# Editing a minibinder against a Sel1 repeat protein

The target was a Sel1 repeat family protein from Nitrospinaceae, possibly a single domain of it, and the binder was an 86-residue miniprotein. All structures and binding effects described here were predicted by computation, and none was measured.

Target sequence: MKETPTFEKAIEEAQSESPDIVKMLILLNQSVAEGDPRAAYTLGSWYLQGQNVDKDVEKAIPLLNQAAEDGVLEALFDLAVCYEQGVGMDQNPRLAFEHYLRAALGGDPEAVHEVGRCYFYGVGVPEDKALAEIWLEHTEGDDMEEGPGDGKEG

Starting design: MTRRELAEKLADEFLKEYKDVNSFVKKNIKEYVLRNMDFYVDSKKVKEGLKEVSEEEIEKWVRKIVERRIKNPREADAINLFWPDR

The predicted pose of the binder on its target:
């Protein structure tokens, strides 16, 4: 990943007492032009959700693809959701599964959970509830419980 | 009330307790709950051989997800904590 000081300046502005959204956008766009994948993901996410900018899926997708190509796992995850739901592209469960899997193999624990779900329901792959169980047993940060039985914290 | 309506009501109720948390972070947590409610219920039924999952179990699950993600945000959510609301 190519990380530049410009992205850090955008974060510093965001954390100031009176953040200037226009200044942050200028810094983030500069950081994208410098090839910082964190900025590409940030702006892509903002355009996808309408955070700090008007929602614009057409602008979001190229930024998310750029970030994903540079190894941002969160961008892979967001693209998987887009493929699954048909946001900014035709619905494609197979590509959704592939993007969830790439994020999971990169170490995104939420993506591991989503791979388990894909096997459970047959999203982009043949349904296999036994394999779904195996994937879910290795999840982190989710309360799906480890192994058989009722919830341990319930 | 449907599971989705129940999960949405519970998530909204629990998230109101966190007034200092960024609204997009709360929105993302709520969306996670709504996306995963059916999967949580369906997988629990299969794993435990249940015909139903009670509303009390659903409430416990929603509360746990909200509390966990507020205290230990997912990395993507943590990035969004630094950015202001619009």
């Amino acid at each position: 990943m190519k990380e530049t000081p410009t992205f850090e300046k955008a974060i510093e502005e965001a954390q100031s007492e009176s953040p200037d959204i226009v200044k942050m956008l200028i810094l983030l766009n500069q950081s994208v032009a410098e090839g910082d994948p964190r900025a590409a993901y940030t702006l892509g996410s903002w355009y996808l959700q309408g955070q700090n900018v008007d929602k614009d899926v057409e602008k979001a997708i190229p930024l998310l693809n750029q970030a994903a190509e540079d190894g941002v796992l969160e961008a892979l995850f967001d693209l998987a959701v887009c493929y699954e739901q048909g946001v900014g592209m035709d619905q494609n469960p197979r590509l959704a599964f592939e993007h969830y899997l790439r994020a999971a193999l990169g170490g995104d624990p939420e993506a591991v959970h989503e791979v388990g779900r894909c096997y459970f329901y047959g999203v982009g792959v043949p349904e296999d509830k036994a394999l779904a169980e195996i994937w879910l047993e290795h999840t982190e940060g989710d309360d799906m419980e480890e192994g058989p039985g009722d919830g341990k914290e319930g | 009330m449907t599971r989705r309506e129940l999960a949405e009501k519970l998530a909204d109720e629990f998230l109101k307790e966190y007034k200092d948390v960024n609204s997009f972070v709360k929105k993302n947590i709520k969306e996670y709950v709504l996306r995963n409610m059916d999967f949580y219920v369906d997988s629990k039924k299969v794993k435990e051989g249940l015909k139903e999952v009670s509303e009390e179990e659903i409430e416990k699950w929603v509360r746990k997800i909200v509390e966990r993600r507020i205290k230990n945000p997912r990395e993507a959510d943590a990035i969004n904590l630094f950015w202001p609301d619009r």

The starting design laid its second helix along the target. Binder F39 rested among target H113, G116, R117, F120, Y121 and L136, with binder D42, S43 and V46 also against F120. Binder R35, R69 and R74 formed salt bridges with target E114, E110 and D108, respectively. Near the binder's C-terminus, W83 lay against target A14, M24 and W46.

Each trial made one edit to the binder and was compared with the current lead, the best design up to that point.

## Trial 1: F24->K

F24, in helix 2, packed against target Q49 and Q51. Lysine was predicted to be damaging and was dropped. It kept only the Q51 contact, suggesting that a flat ring covered the two glutamines better than a flexible, charged chain.

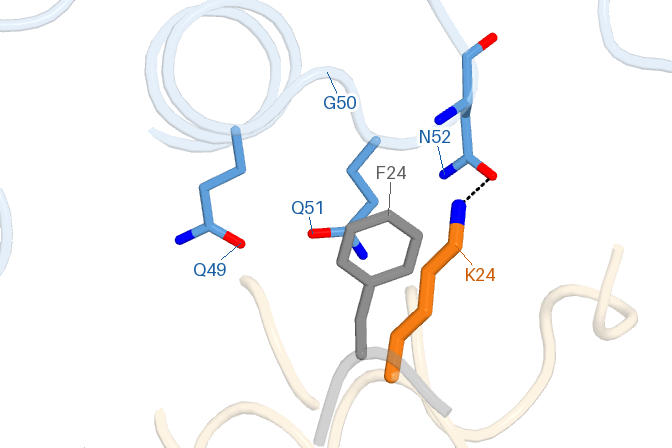
F24->K beside target Q49 and Q51, with the old side chain gray, the new one orange and target residues blue, as in all close-ups. Dashes in these pictures mark polar contacts in a single prediction; the text goes by what most predictions agree on, which may be fewer bonds.

## Trial 2: Y40->I

Y40, also in helix 2, only grazed target D143. The isoleucine variant scored below the current lead and was set aside. It could not be placed reliably on the target, an effect that so marginal a contact does not explain.

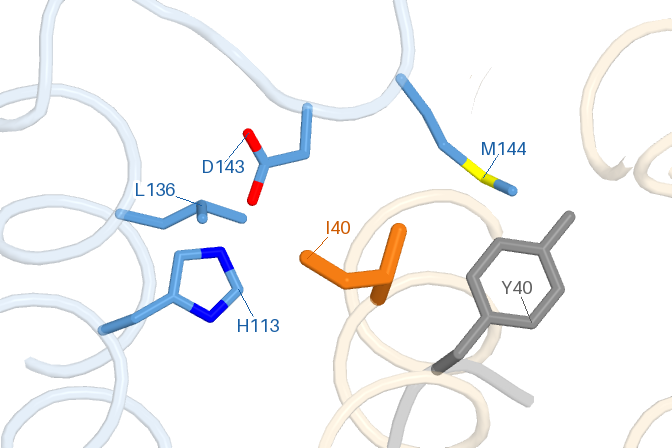
Y40->I near target H113, L136, D143 and M144.

## Trial 3: W83->L

The loop residue W83 lay against target A14, M24 and W46. Leucine was predicted to be tolerated, but with no gain it was not kept. It exchanged W46 for target P19 and I21, while binder N28 gained a hydrogen bond to target Q49. This largely nonpolar patch apparently accepted either hydrophobic shape.

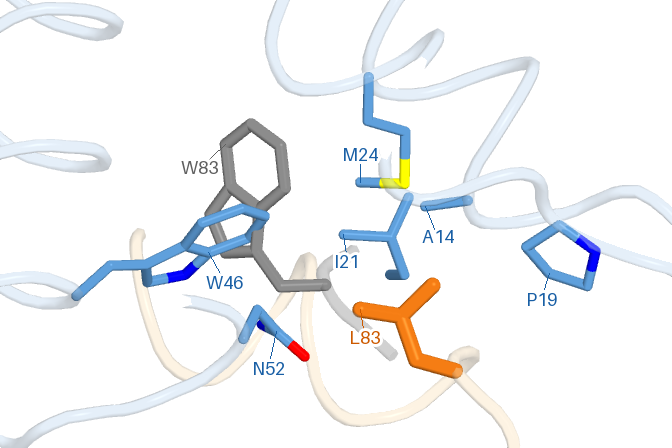
W83->L among target A14, P19, I21, M24 and W46, with the old binder laid onto the new pose.

## Trial 4: N28->L

N28 in helix 2 made glancing contact with target Q49. The edit was predicted to be damaging and was discarded. The binder's position became uncertain, perhaps because leucine cannot hydrogen-bond to a neighbouring glutamine as asparagine can.

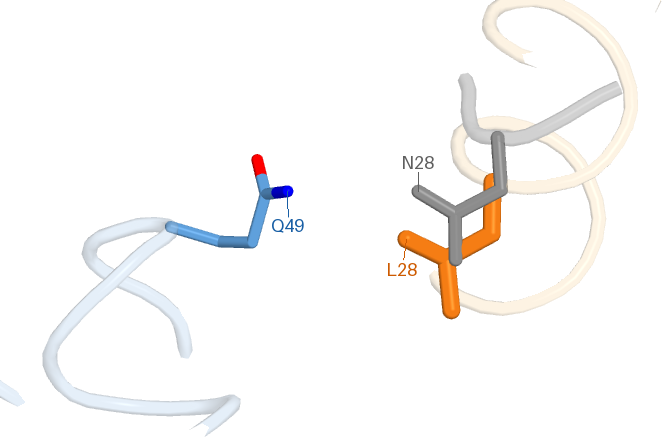
N28->L next to target Q49.

## Trial 5: K47->F

K47, further along helix 2, scarcely reached target E133. Phenylalanine scored about level with the current lead, which stayed in place. The ring packed against target F120, K129, A132, E133 and L136, the binder shifted, and its A76 gained a backbone hydrogen bond to target E74. The added contacts brought no predicted benefit.

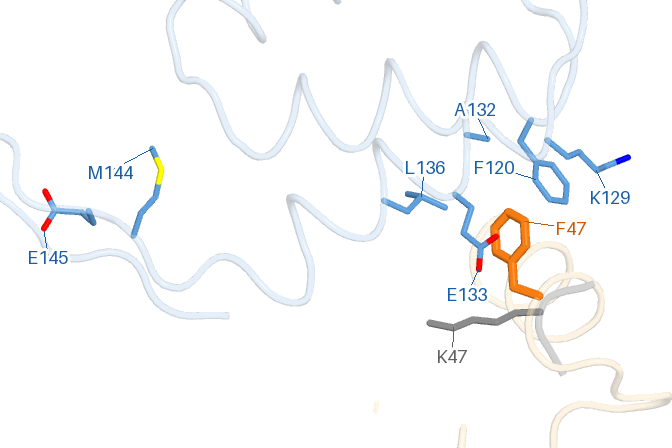
K47->F with target F120, K129, A132, E133 and L136.

## Trial 6: R74->G

R74, in the loop before helix 4, formed a salt bridge with target D108. Glycine scored below the current lead and was rejected. No dependable binding arrangement emerged, plausibly because removing the side chain removed a charge pair that located the loop.

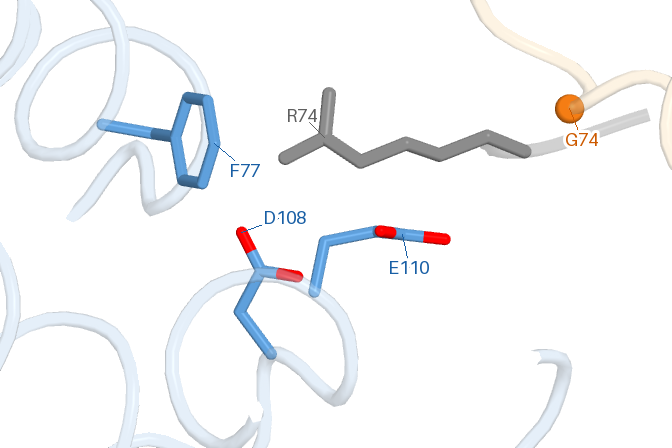
R74->G near target F77, D108 and E110, with the variant laid onto the earlier design's pose.

## Trial 7: R69->K

R69 in helix 3 packed against target E110 and formed a salt bridge with it. Lysine was predicted to be tolerated without improving matters, so arginine stayed. The salt bridge survived while the packing did not, suggesting that the packing added little.

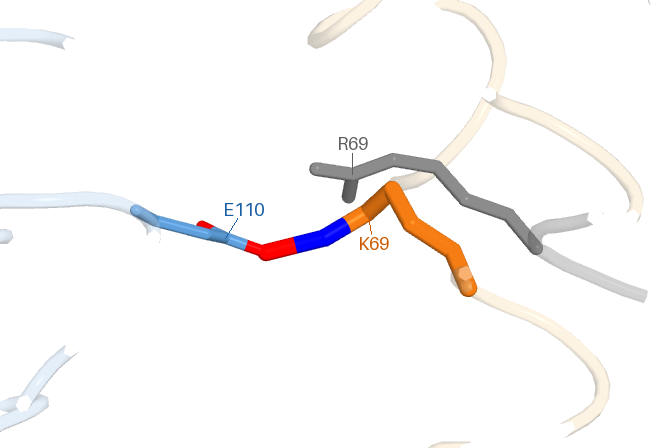
R69->K facing target E110.

## Trial 8: E48->Q

E48 in helix 2 had no persistent partner on the target. Its neutral counterpart was predicted to be damaging and was not retained. Glutamine found no partner either, although binder K64 gained a salt bridge to target D143. The contacts leave this result unexplained.

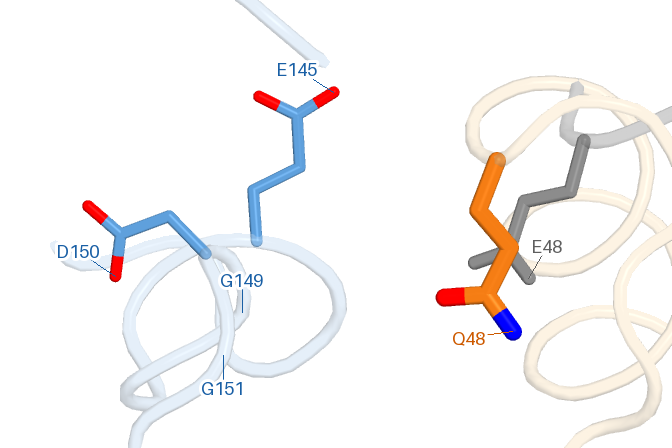
E48->Q with target E145, G149, D150 and G151.

## Trial 9: R74->Y

This edit put an aromatic ring in place of the arginine paired with target D108. The variant scored far below the current lead and was discarded. As with glycine, its placement was unreliable. Since both a tiny and a bulky neutral residue fared poorly, this acidic site probably called for positive charge.

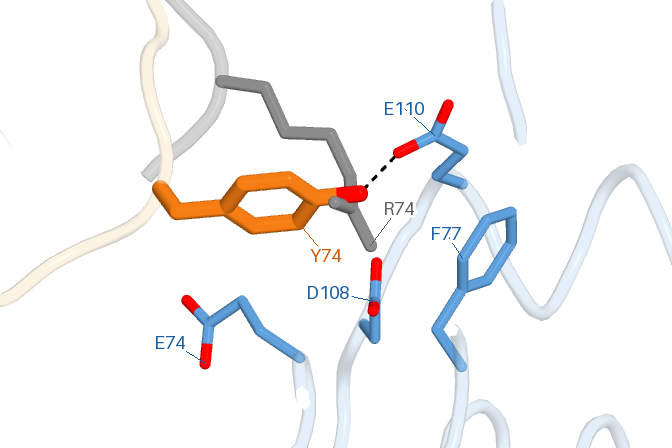
R74->Y near target E74, F77, D108 and E110.

## Trial 10: Y40->F

Here Y40, at the fringe of target D143, lost its hydroxyl group. The predicted effect was neutral, and the current lead stood. Phenylalanine brushed target D143 and M144, and binder K47 gained a salt bridge to target E133. Set beside the isoleucine result, this suggested that the ring mattered more than the hydroxyl.

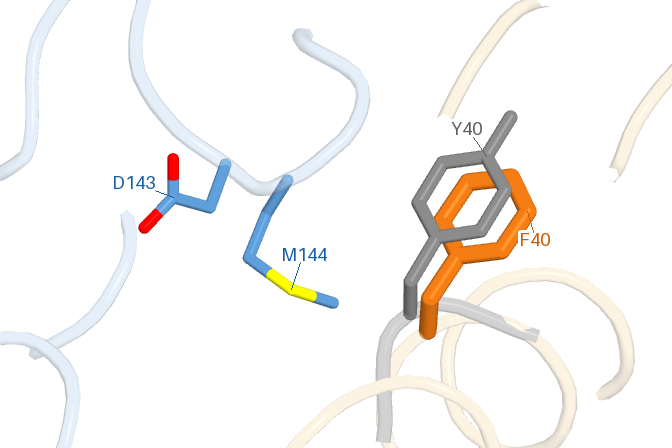
Y40->F beside target D143 and M144.

## Trial 11: N36->D

N36 in helix 2 packed against target H113. Aspartate was predicted to be advantageous, and this variant became the current lead. It kept the packing and added a hydrogen bond to H113. A carboxylate is a good acceptor for histidine, which probably outweighed the nearby like charge of target E114.

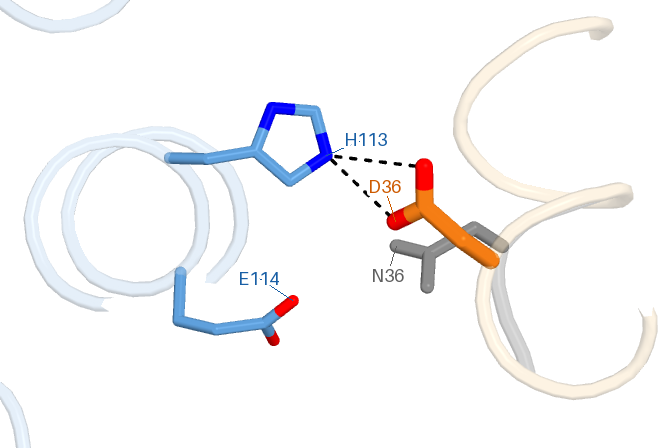
N36->D with target H113 and E114.

## Trial 12: E75->M

E75 in helix 4 made a backbone hydrogen bond to target E74, with the two negative side chains close together. Methionine scored above the current lead and was carried forward with D36. The hydrogen bond remained, and M75 packed against target R38 and Y41. The binder shifted, and its F82 left target Q15. Relief of repulsion and new packing may both have helped.

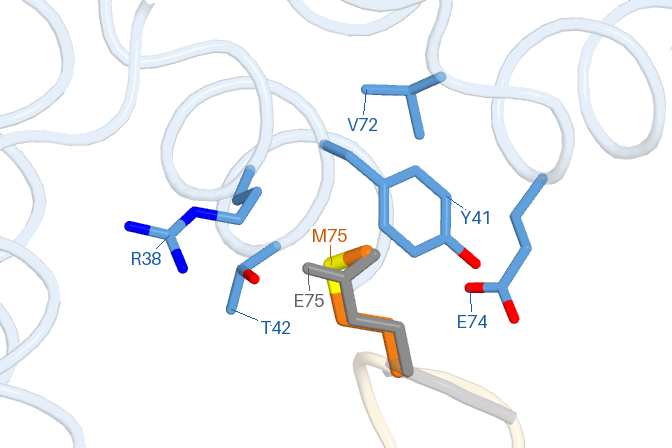
E75->M among target R38, Y41 and E74, with the old binder laid onto the new pose.

## Trial 13: F24->K

In the current lead, F24 packed against target Q51 alone. Lysine was again predicted to be damaging and was dropped. It still touched Q51, so losing Q49 could not be the whole explanation in trial 1. The ring may simply have offered the better packing surface.

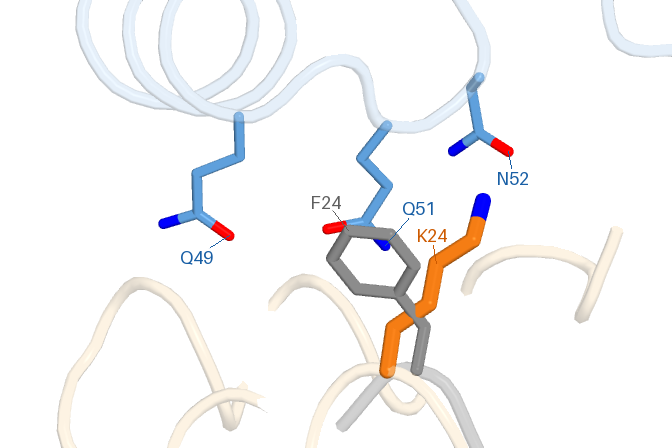
F24->K near target Q49, Q51 and N52.

## Trial 14: R69->H

R69 still formed its salt bridge with target E110. Histidine scored about the same as the current lead and was not adopted. It hydrogen-bonded to E110 instead. With arginine, lysine and histidine all comparable, a polar partner for this glutamate seemed sufficient here.

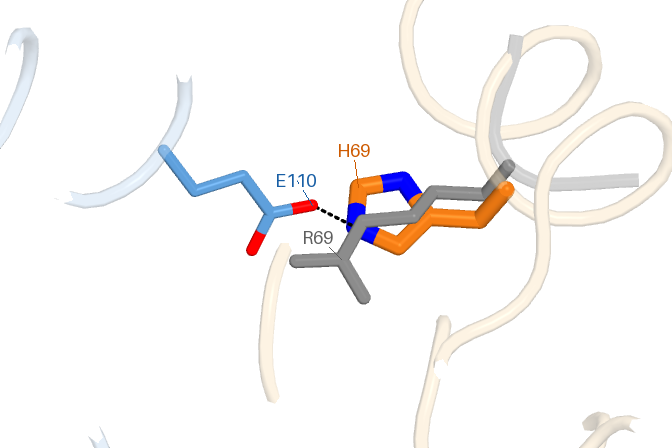
R69->H facing target E110.

## Trial 15: R35->W

R35 in helix 2 had originally paired with target E114, close to the like-charged R117, but by now only brushed target F77. Tryptophan was predicted to be advantageous and joined D36 and M75 in the current lead. It packed against target E84, Q85 and R117 and hydrogen-bonded to E114. Elsewhere, binder D38 gained a backbone hydrogen bond to target Y121, and binder W83 reached target N52. Indole probably suited the site by combining a broad, uncharged face with a hydrogen-bond donor.

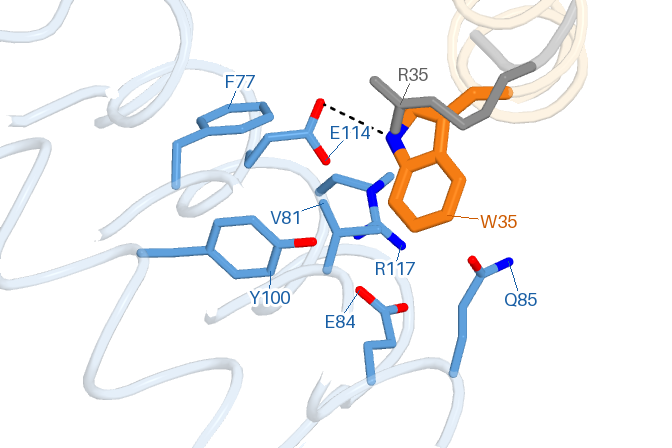
R35->W among target F77, E84, Q85, E114 and R117.

## Trial 16: R68->I

R68 in helix 3, initially against target D142, now formed a salt bridge with target E110. Isoleucine was predicted to be severely damaging and was rejected. It made no lasting target contact, and binder R74 lost a salt bridge to target E74. Removing one charge may thus have loosened a wider network.

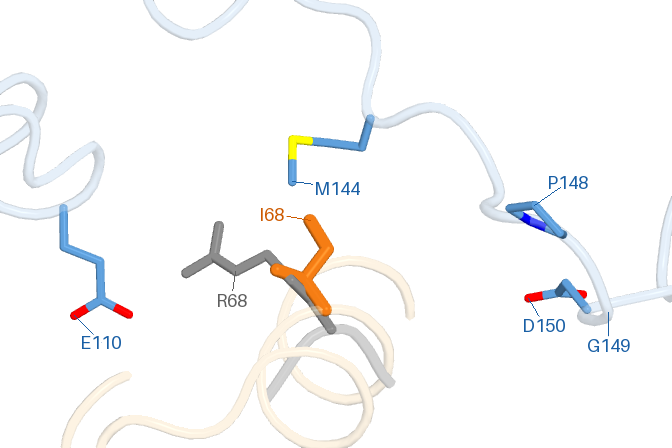
R68->I with target E110, M144, P148, G149 and D150.

## Trial 17: D36->E

D36 packed against and hydrogen-bonded to target H113, close to target E114. The longer acid was predicted to be tolerated but no better, so aspartate remained. Glutamate kept the hydrogen bond and the nearby like charge, without the packing. Binder N28 switched from target Q49 to Q51, binder A76 and N80 gained hydrogen bonds to target W46, and binder R74 and I79 lost packing against target E110 and I11, respectively. Either acid apparently satisfied the histidine.

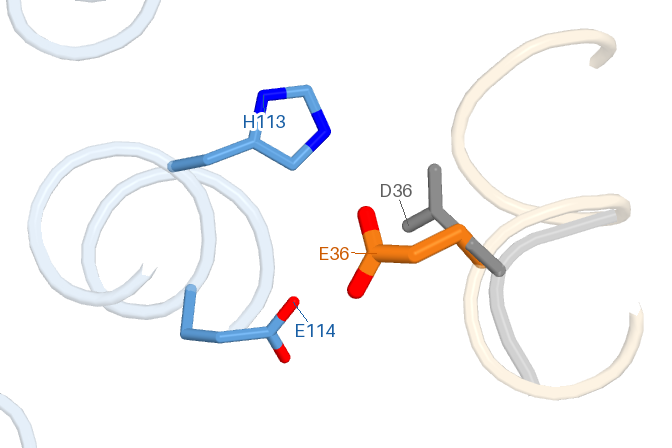
D36->E with target H113 and E114.

## Trial 18: F39->Q

F39 sat among target H113, G116, R117, F120, Y121 and L136, with a backbone hydrogen bond to Y121. Glutamine scored far below the current lead and was discarded. The model no longer settled on a trustworthy complex, probably because a polar amide could not replace the ring in this partly hydrophobic pocket.

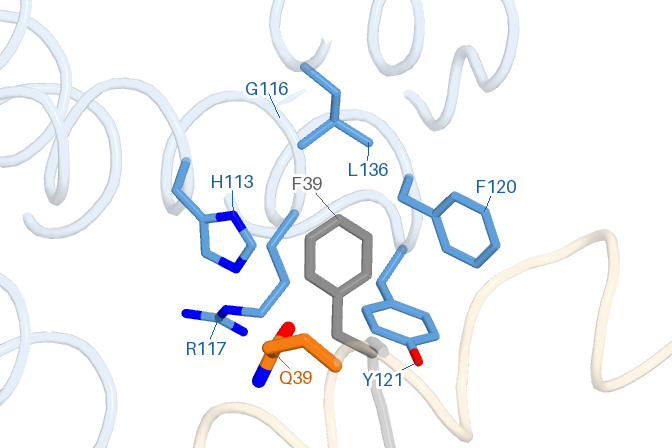
F39->Q among target H113, G116, R117, F120, Y121 and L136, with the variant laid onto the earlier design's pose.

## The resulting design

The best design came from trial 15 and carried N36->D, E75->M and R35->W. It scored far above the starting design, and its interface was predicted with confidence.

Final sequence: MTRRELAEKLADEFLKEYKDVNSFVKKNIKEYVLWDMDFYVDSKKVKEGLKEVSEEEIEKWVRKIVERRIKNPRMADAINLFWPDR

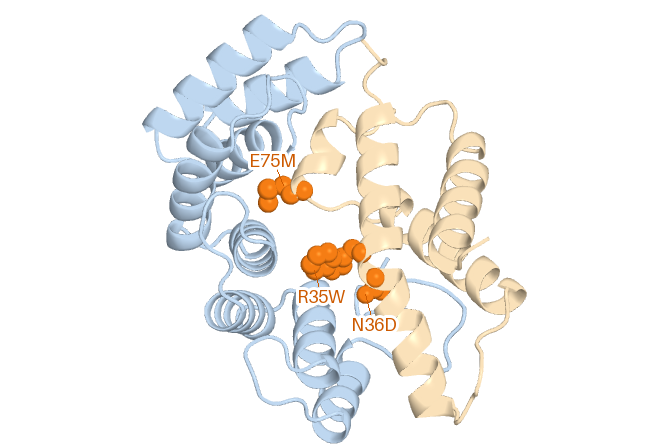
The whole final complex, with the target pale blue, the binder pale orange and side chains that differ from the start as orange spheres.

## What this target wants from a binder

The predictions favored an interface built around binder helix 2, with phenylalanine at 39 in the pocket by target F120 and Y121. Beside it, they favored tryptophan at 35 against target R117 and E114, and either acid at 36 for target H113. The target's acidic patch of E74, D108 and E110 was best met by arginines at binder 68 and 74, while 69 accepted other polar partners. Methionine at 75 suited target R38 and Y41, and either tryptophan or leucine at 83 covered the patch around target A14 and M24.

The predictions disfavored a polar replacement at binder 39, neutral replacements at 68 or 74, and an acid at 75 beside target E74. They also favored keeping rings at 24 and 40, asparagine at 28 and glutamate at 48, although the last three barely reached the target, if at all, when they were edited.